The chemical problem at this site on the Planctomycetia 8-oxo-dGTP diphosphatase was how to cover a patch of methionine, leucine and alanine while also accommodating three arginines and a glutamate. Nonpolar side chains favor burial, whereas charged ones need water or a polar partner.

Target sequence: MAYPQMIAPTFTRKKLGPPSLHPLESQVVVRPPTAIAIAVIEQGQQLLIGPRPDNLPLGGRWEFPGGKVEPGETPPEAAVRECLEETGLAIEVSHVLGRHRHEYEHDHVDLYFYACRTVDASAQPKAPFQWVPRMQLAEYRFPEANREIVLQLLAQA

Starting binder, a 90-residue minibinder: MDKAFKEILDNYAKSAPDDAEFLRKAVESGGKYDEEELRRILKVLAIMGVLIEAEEEKRGGEPLVGAKKFLKESQERFARQLKEVREARQ

Here is the predicted structure of the unmutated complex.
Amino acid sequence: MAYPQMIAPTFTRKKLGPPSLHPLESQVVVRPPTAIAIAVIEQGQQLLIGPRPDNLPLGGRWEFPGGKVEPGETPPEAAVRECLEETGLAIEVSHVLGRHRHEYEHDHVDLYFYACRTVDASAQPKAPFQWVPRMQLAEYRFPEANREIVLQLLAQA
Amino acid sequence: MDKAFKEILDNYAKSAPDDAEFLRKAVESGGKYDEEELRRILKVLAIMGVLIEAEEEKRGGEPLVGAKKFLKESQERFARQLKEVREARQ
Repeated sequence: MAYPQMIAPTFTRKKLGPPSLHPLESQVVVRPPTAIAIAVIEQGQQLLIGPRPDNLPLGGRWEFPGGKVEPGETPPEAAVRECLEETGLAIEVSHVLGRHRHEYEHDHVDLYFYACRTVDASAQPKAPFQWVPRMQLAEYRFPEANREIVLQLLAQA
Repeated sequence: MDKAFKEILDNYAKSAPDDAEFLRKAVESGGKYDEEELRRILKVLAIMGVLIEAEEEKRGGEPLVGAKKFLKESQERFARQLKEVREARQ
């Protein structure tokens, strides 16, 4: 007896932004929510953010490191892996900051936000990621899906 | 106070009534504040900036020119006070 194989859509290095998710193939209209893990890394009163790597349209939106949870890993493991890949920083997850369901026309995305700290405080992130003071987060445009977390971080100032 | 700014602040007050009221009193008066109060005011103004952007997106990107102008003027006023208070401590 063989198990059926599934091909899930890929949201490579994708953060929720304006409703610009790629049109999904018809065969994936009813798939389960895509899990996205996001590392909110704080060091002192600074947060790690970078401009979105796609040179898309609505201007230089900014993001926390993160990406799609892959088969066989937990959301916190994905946050650690994506951060290492994107920024070169080794991090540890301290706790859940929030979980957010965001709906697009033919897809649902589960966003997992984790409070994280660097393992080595002297390590520097790869460009274009940079440390910004907590209060300066308000000067950056984030995808709508990140707004609640940004407001939460500002309120902690 | 700009009409749109006021509407957004009123909505914010539903979740953060004390901070919203503190900001309302500060921007509606010509008062002077100590360093701790100024940090609080500037924090709530930063939050208002995020909320104004959210409202612009909800309106299809239409800029809230009056709200943004009022925000900027308020930030400049209170940042200037903060600089003055810090210099007076020397």

All structures and binding effects here were computed, and nothing was measured. The binder met the target through its third helix, where the swaps lay unless noted. Each variant was compared with the parent sequence, meaning the best design up to that point.

## Variant 1: A46G

The binder's Ala46 only grazed the target's Met135, Ala138 and Leu154. Swapping it for glycine was predicted to be very harmful, and no reliable bound arrangement emerged. Glycine may have both loosened the helix and removed a small but useful methyl group.

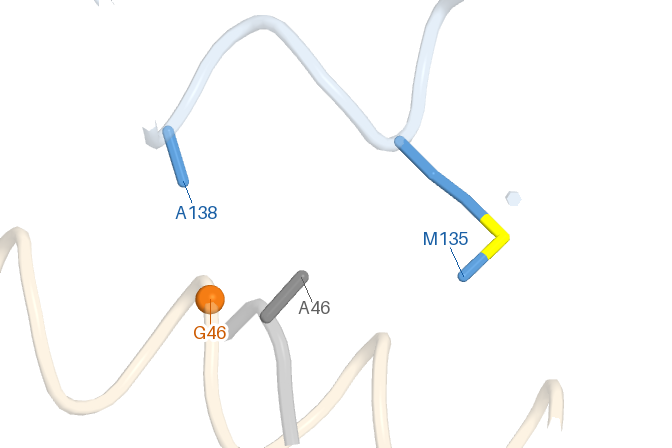
A46G near Met135 and Ala138, with the old side chain in gray, the new one in orange and target residues in blue. These views use one predicted model apiece and draw its polar contacts as dashes; some don't hold up in repeat predictions, and the text doesn't count them.

## Variant 2: K43W and V50E

The binder's Lys43 lay against the target's Met135, Ala155 and Ala157, and Val50 against Ala138, Arg147 and Leu151. Together the swaps were predicted to be very harmful, leaving the binder's placement uncertain. A bulky ring, a charge in a largely nonpolar spot, or both could have been responsible.

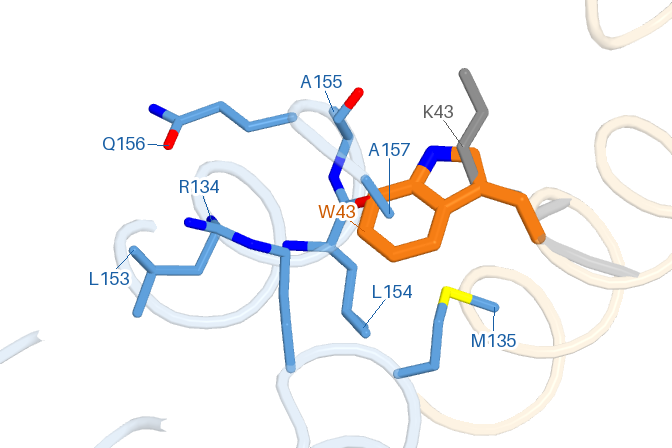
K43W laid onto the earlier design's pose, near target Met135, Leu154, Ala155 and Ala157.

## Variant 3: A46K

Lysine replaced the lightly touching Ala46, a swap predicted to be harmful. It reached the target's Met135 and Ala138 and formed a salt bridge with Glu139, but the binder's Val50 lost target Arg147. Fitting the longer chain may have disturbed the neighboring packing.

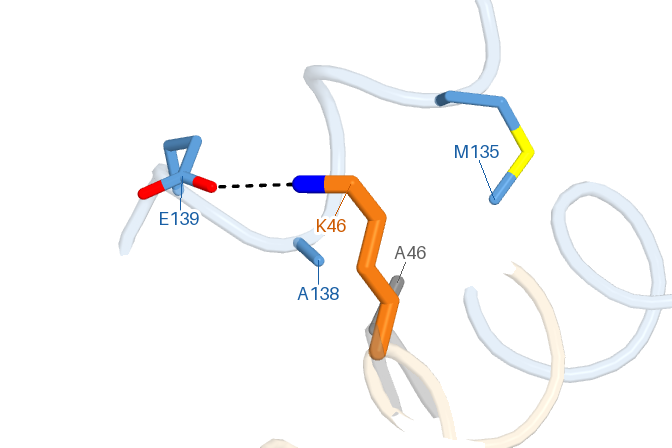
A46K with target Met135, Ala138 and Glu139.

## Variant 4: E57D

The binder's Glu57 formed salt bridges with the target's Arg61, Arg141 and Arg147. Shortening it to aspartate was predicted to be helpful, and this variant became the parent sequence. Asp57 paired with Arg141 and Arg147, so the gain did not come from extra bridges. Perhaps the shorter chain gave up less freedom on binding.

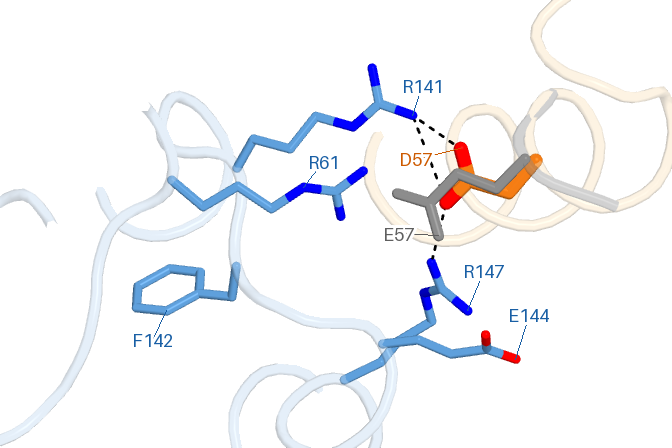
E57D with target Arg61, Arg141 and Arg147.

## Variant 5: G49Q

Gly49 of the binder had no consistent contact with the target. Glutamine there was predicted to be helpful and was carried forward. It rested on the target's Ala138 and hydrogen-bonded to that residue's backbone. Replacing glycine probably also steadied the helix.

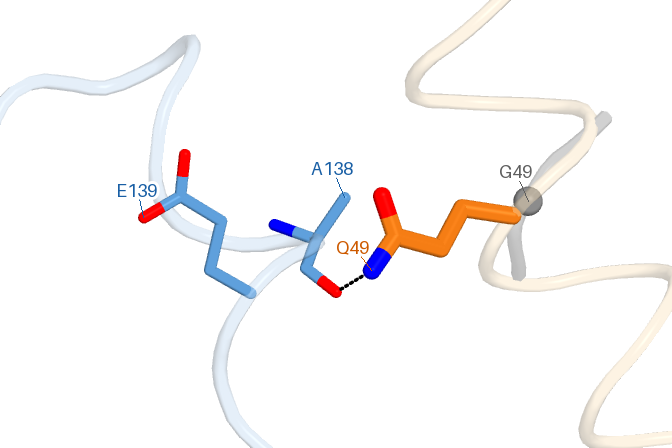
G49Q beside target Ala138 and Glu139.

## Variant 6: V50I

This swap added one carbon to Val50, which sat against the target's Ala138, Arg147 and Leu151. It was predicted to be very harmful. Ile50 kept those partners and added Val150, while the binder's Ala46 settled against target Leu154. The contacts did not explain the penalty, though the spot may have been too tight for anything larger than valine.

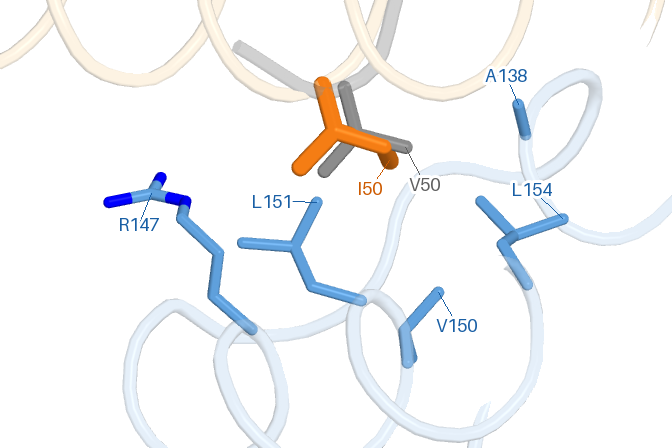
V50I among target Ala138, Arg147, Val150, Leu151 and Leu154.

## Variant 7: I8T and E53Q

Ile8, in the binder's first helix, made no lasting target contact, while Glu53 leaned on the target's Arg141. The pair was predicted to be helpful, and both swaps entered the parent sequence. Thr8 stayed off the target, Gln53 still leaned on Arg141, and the binder's Val50 lost target Arg147. Position 53 apparently did not need a charge, but neither swap could be credited alone.

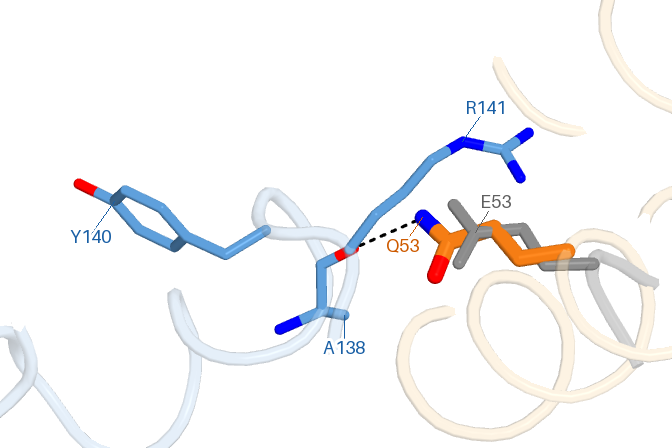
E53Q near target Ala138, Tyr140 and Arg141.

## Variant 8: K43Y

Tyrosine took the place of Lys43, which spanned the target's Met135, Ala155 and Ala157. The swap was predicted to be harmful. Tyr43 traded Ala157 for Leu154, the binder's Ile47 shifted from target Ala155 to Leu151, and the binder's Leu51 lost Leu151. Although Val50 regained target Arg147, the rigid ring seemed to have unsettled the nonpolar packing.

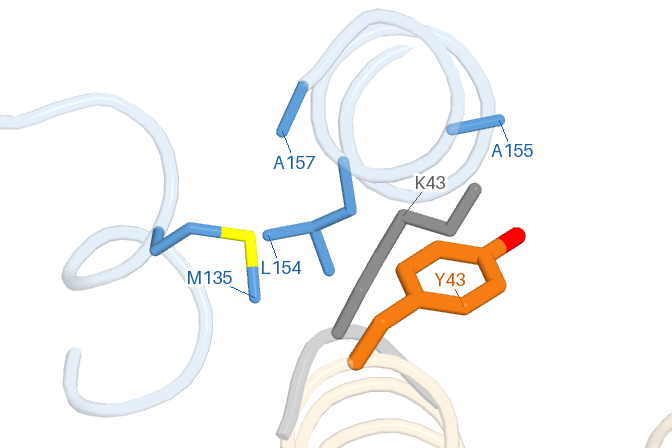
K43Y with target Met135, Leu154, Ala155 and Ala157.

## Variant 9: Q49L and V50L

In the parent sequence, Gln49 touched the target's Ala138, and Val50 touched Ala138 and Leu151. Leucines at both positions were predicted to be harmful. Leu49 added target Glu139, while Leu50 left Ala138 and picked up Arg147, Val150 and Leu154. The binder's Ile47 again took over target Leu151 from Leu51. Crowding at position 50 would fit the isoleucine result, but losing the glutamine could also have mattered.

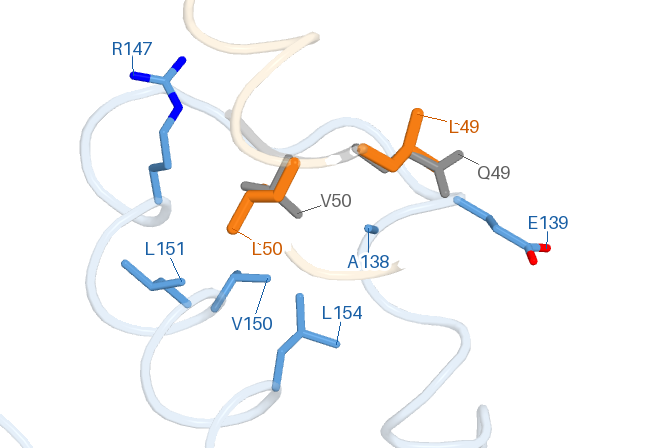
Q49L and V50L near target Ala138, Glu139, Arg147, Val150, Leu151 and Leu154.

## Variant 10: K68R

Lys68, in the binder's fourth helix, had no regular partner on the target. Arginine was predicted to be harmless, and the parent sequence stayed as it was. Arg68 found no partner either. The binder's Asp57 lost a bridge to target Arg61 that was present in the parent sequence, at no evident cost.

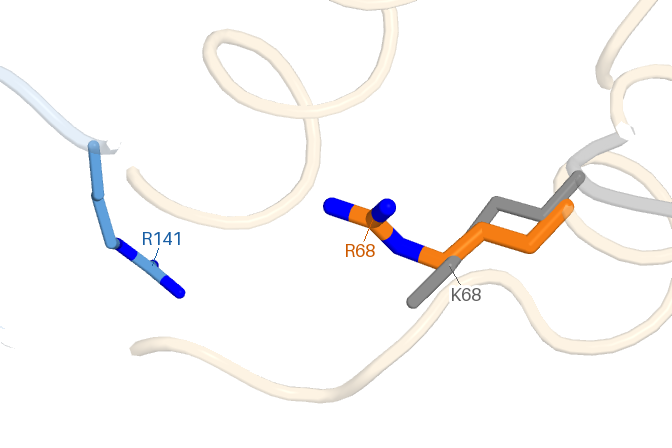
K68R with target Arg141.

## Variant 11: K43R

Here arginine replaced Lys43 against the target's Met135, Ala155 and Ala157. Predicted to be harmless, the swap offered no clear gain and was not kept. Arg43 held all three partners and added Leu154, suggesting that another long, flexible, positive chain could do the same job.

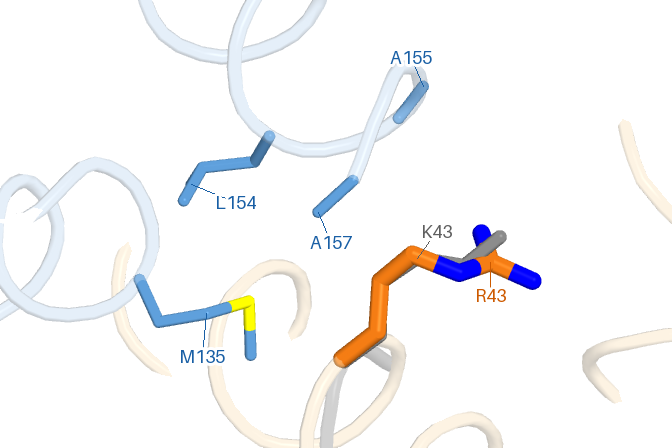
K43R with target Met135, Leu154, Ala155 and Ala157.

## Variant 12: A46L

Ala46, just brushing the target's Met135, Ala138 and Leu154, became leucine. This was predicted to be harmful. Leu46 pressed on all three, and the binder's Lys43 gained a hydrogen bond to the backbone of target Ala155, but Ile47 lost target Leu154. As with lysine, extra bulk seemed to come at a neighbor's expense.

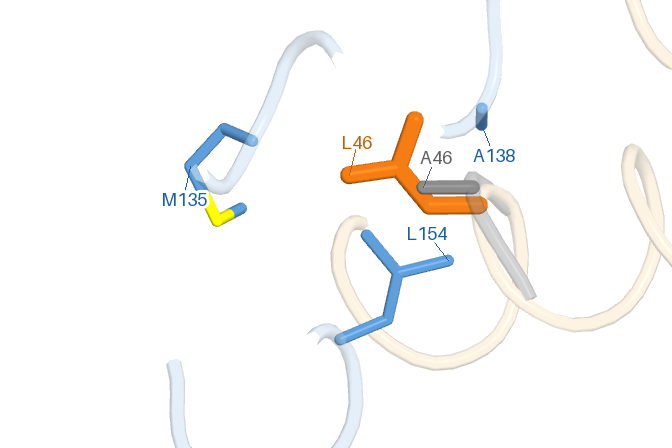
A46L with target Met135, Ala138 and Leu154.

## Variant 13: E56D

The binder's Glu56 formed a salt bridge with the target's Arg141. Trimming it to aspartate was predicted to be harmless, leaving the parent sequence in place. Asp56 had no stable contact, and the binder's Asp57 lost target Arg61. Both bridges therefore looked dispensable, perhaps because water competed for these charges.

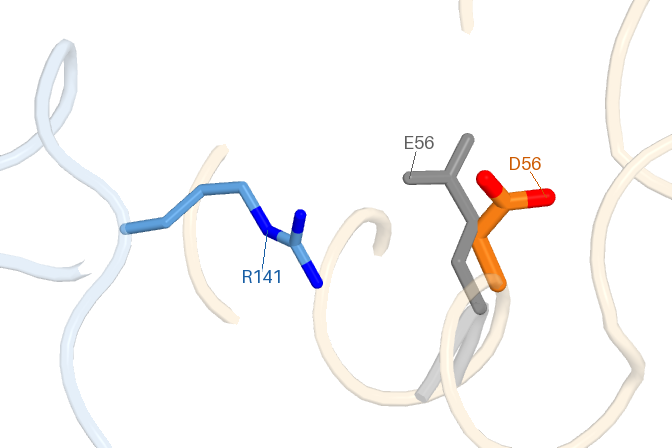
E56D with target Arg141.

## Variant 14: L51M and E56I

Leu51 rested on the target's Leu151, and Glu56 paired with Arg141. The two swaps were predicted to be harmless together but were not adopted. Met51 only skimmed Leu151, Ile56 had no consistent partner, and the bridge from the binder's Asp57 to target Arg61 disappeared again. Methionine may have retained enough nonpolar bulk to stand in for leucine.

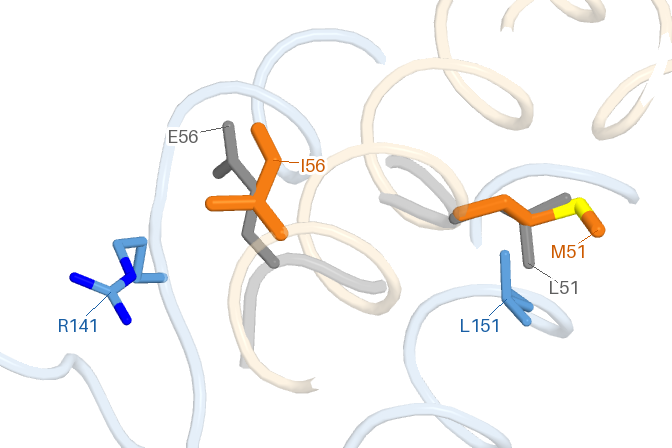
L51M and E56I with target Arg141 and Leu151.

## Variant 15: L51A

Alanine replaced Leu51, whose partner was the target's Leu151. The swap was predicted to be very harmful. Ala51 no longer reached the target, though the binder's Val50 regained target Arg147. Since methionine had been tolerated with only a faint contact, bulk here may have supported the binder's own fold as well as the interface.

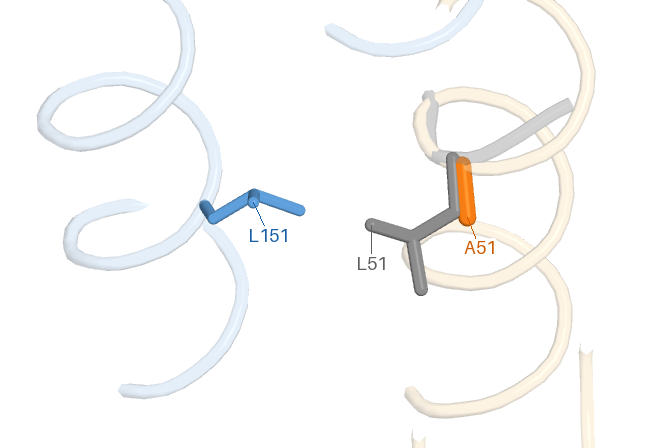
L51A with target Leu151.

## Variant 16: A46Y and Q53D

Ala46 sat lightly against the target's Met135, Ala138 and Leu154, and Gln53 lay along Arg141. This combination was predicted to be very harmful, and no dependable complex was obtained. Tyrosine was a plausible culprit, given the other large residues tried at position 46, but the aspartate was never tested alone.

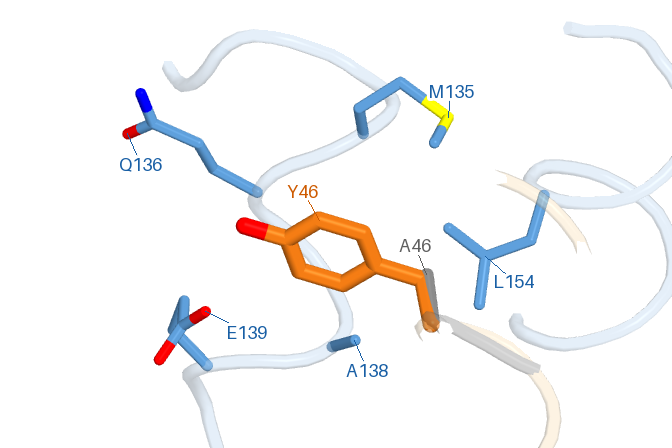
A46Y laid onto the earlier design's pose, near target Met135, Ala138, Glu139 and Leu154.

## Variant 17: K43R and R77K

Lys43 contacted the target's Met135, Ala155 and Ala157, whereas Arg77, in the binder's fourth helix, had no steady partner there. The paired swaps were predicted to be harmless and were not retained. Arg43 kept the same three partners and Lys77 stayed off the target, consistent with two conservative changes.

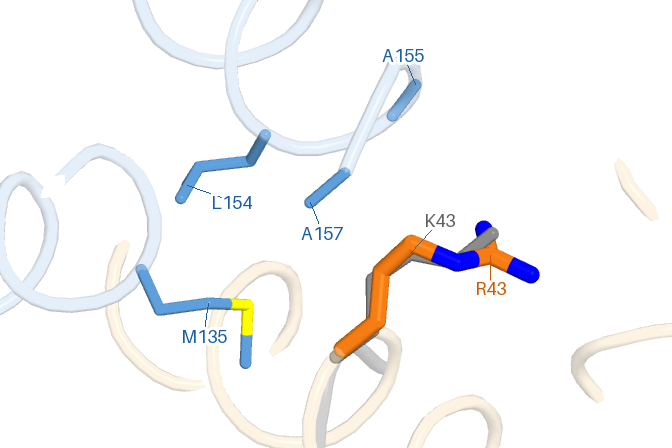
K43R with target Met135, Leu154, Ala155 and Ala157.

## The resulting design

The best design was variant 7, carrying I8T, G49Q, E53Q and E57D. It was predicted to bind far better than the starting binder, with a confidently modelled interface.

Final sequence: MDKAFKETLDNYAKSAPDDAEFLRKAVESGGKYDEEELRRILKVLAIMQVLIQAEEDKRGGEPLVGAKKFLKESQERFARQLKEVREARQ

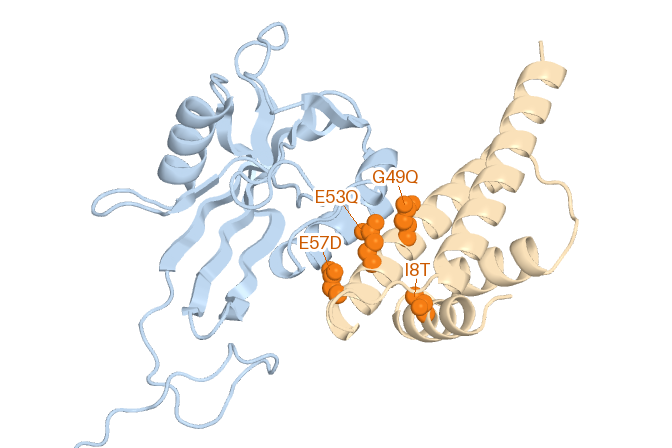
The whole final complex, with the target in pale blue, the binder in pale orange and side chains that differ from the start as orange spheres.

## What this target wanted

The predictions favored a helix with closely sized nonpolar side chains: Ile47 (never varied) on the target's Leu154 and Ala155, Val50 on Ala138 and Leu151, and a leucine-sized residue at 51 beside Leu151. Binder position 46 did best as alanine, and position 43 as lysine or arginine lying across the target's Met135, Ala155 and Ala157.

On the polar side, they favored Gln49 against the target's Ala138, although its hydrogen bond did not persist in the final model, and Asp57 facing the arginines, finally Arg61 and Arg141. Gln53 on target Arg141 was supported only together with Thr8. The unvaried Ala54 touched target Arg147, and position 56 tolerated losing its salt bridge.

The predictions argued against glycine or bulk at 46, an aromatic ring at 43, enlarging Val50 and cutting Leu51 back to alanine. Added contacts often accompanied weaker predicted binding, so fit appeared to matter more than how much of the target a side chain touched.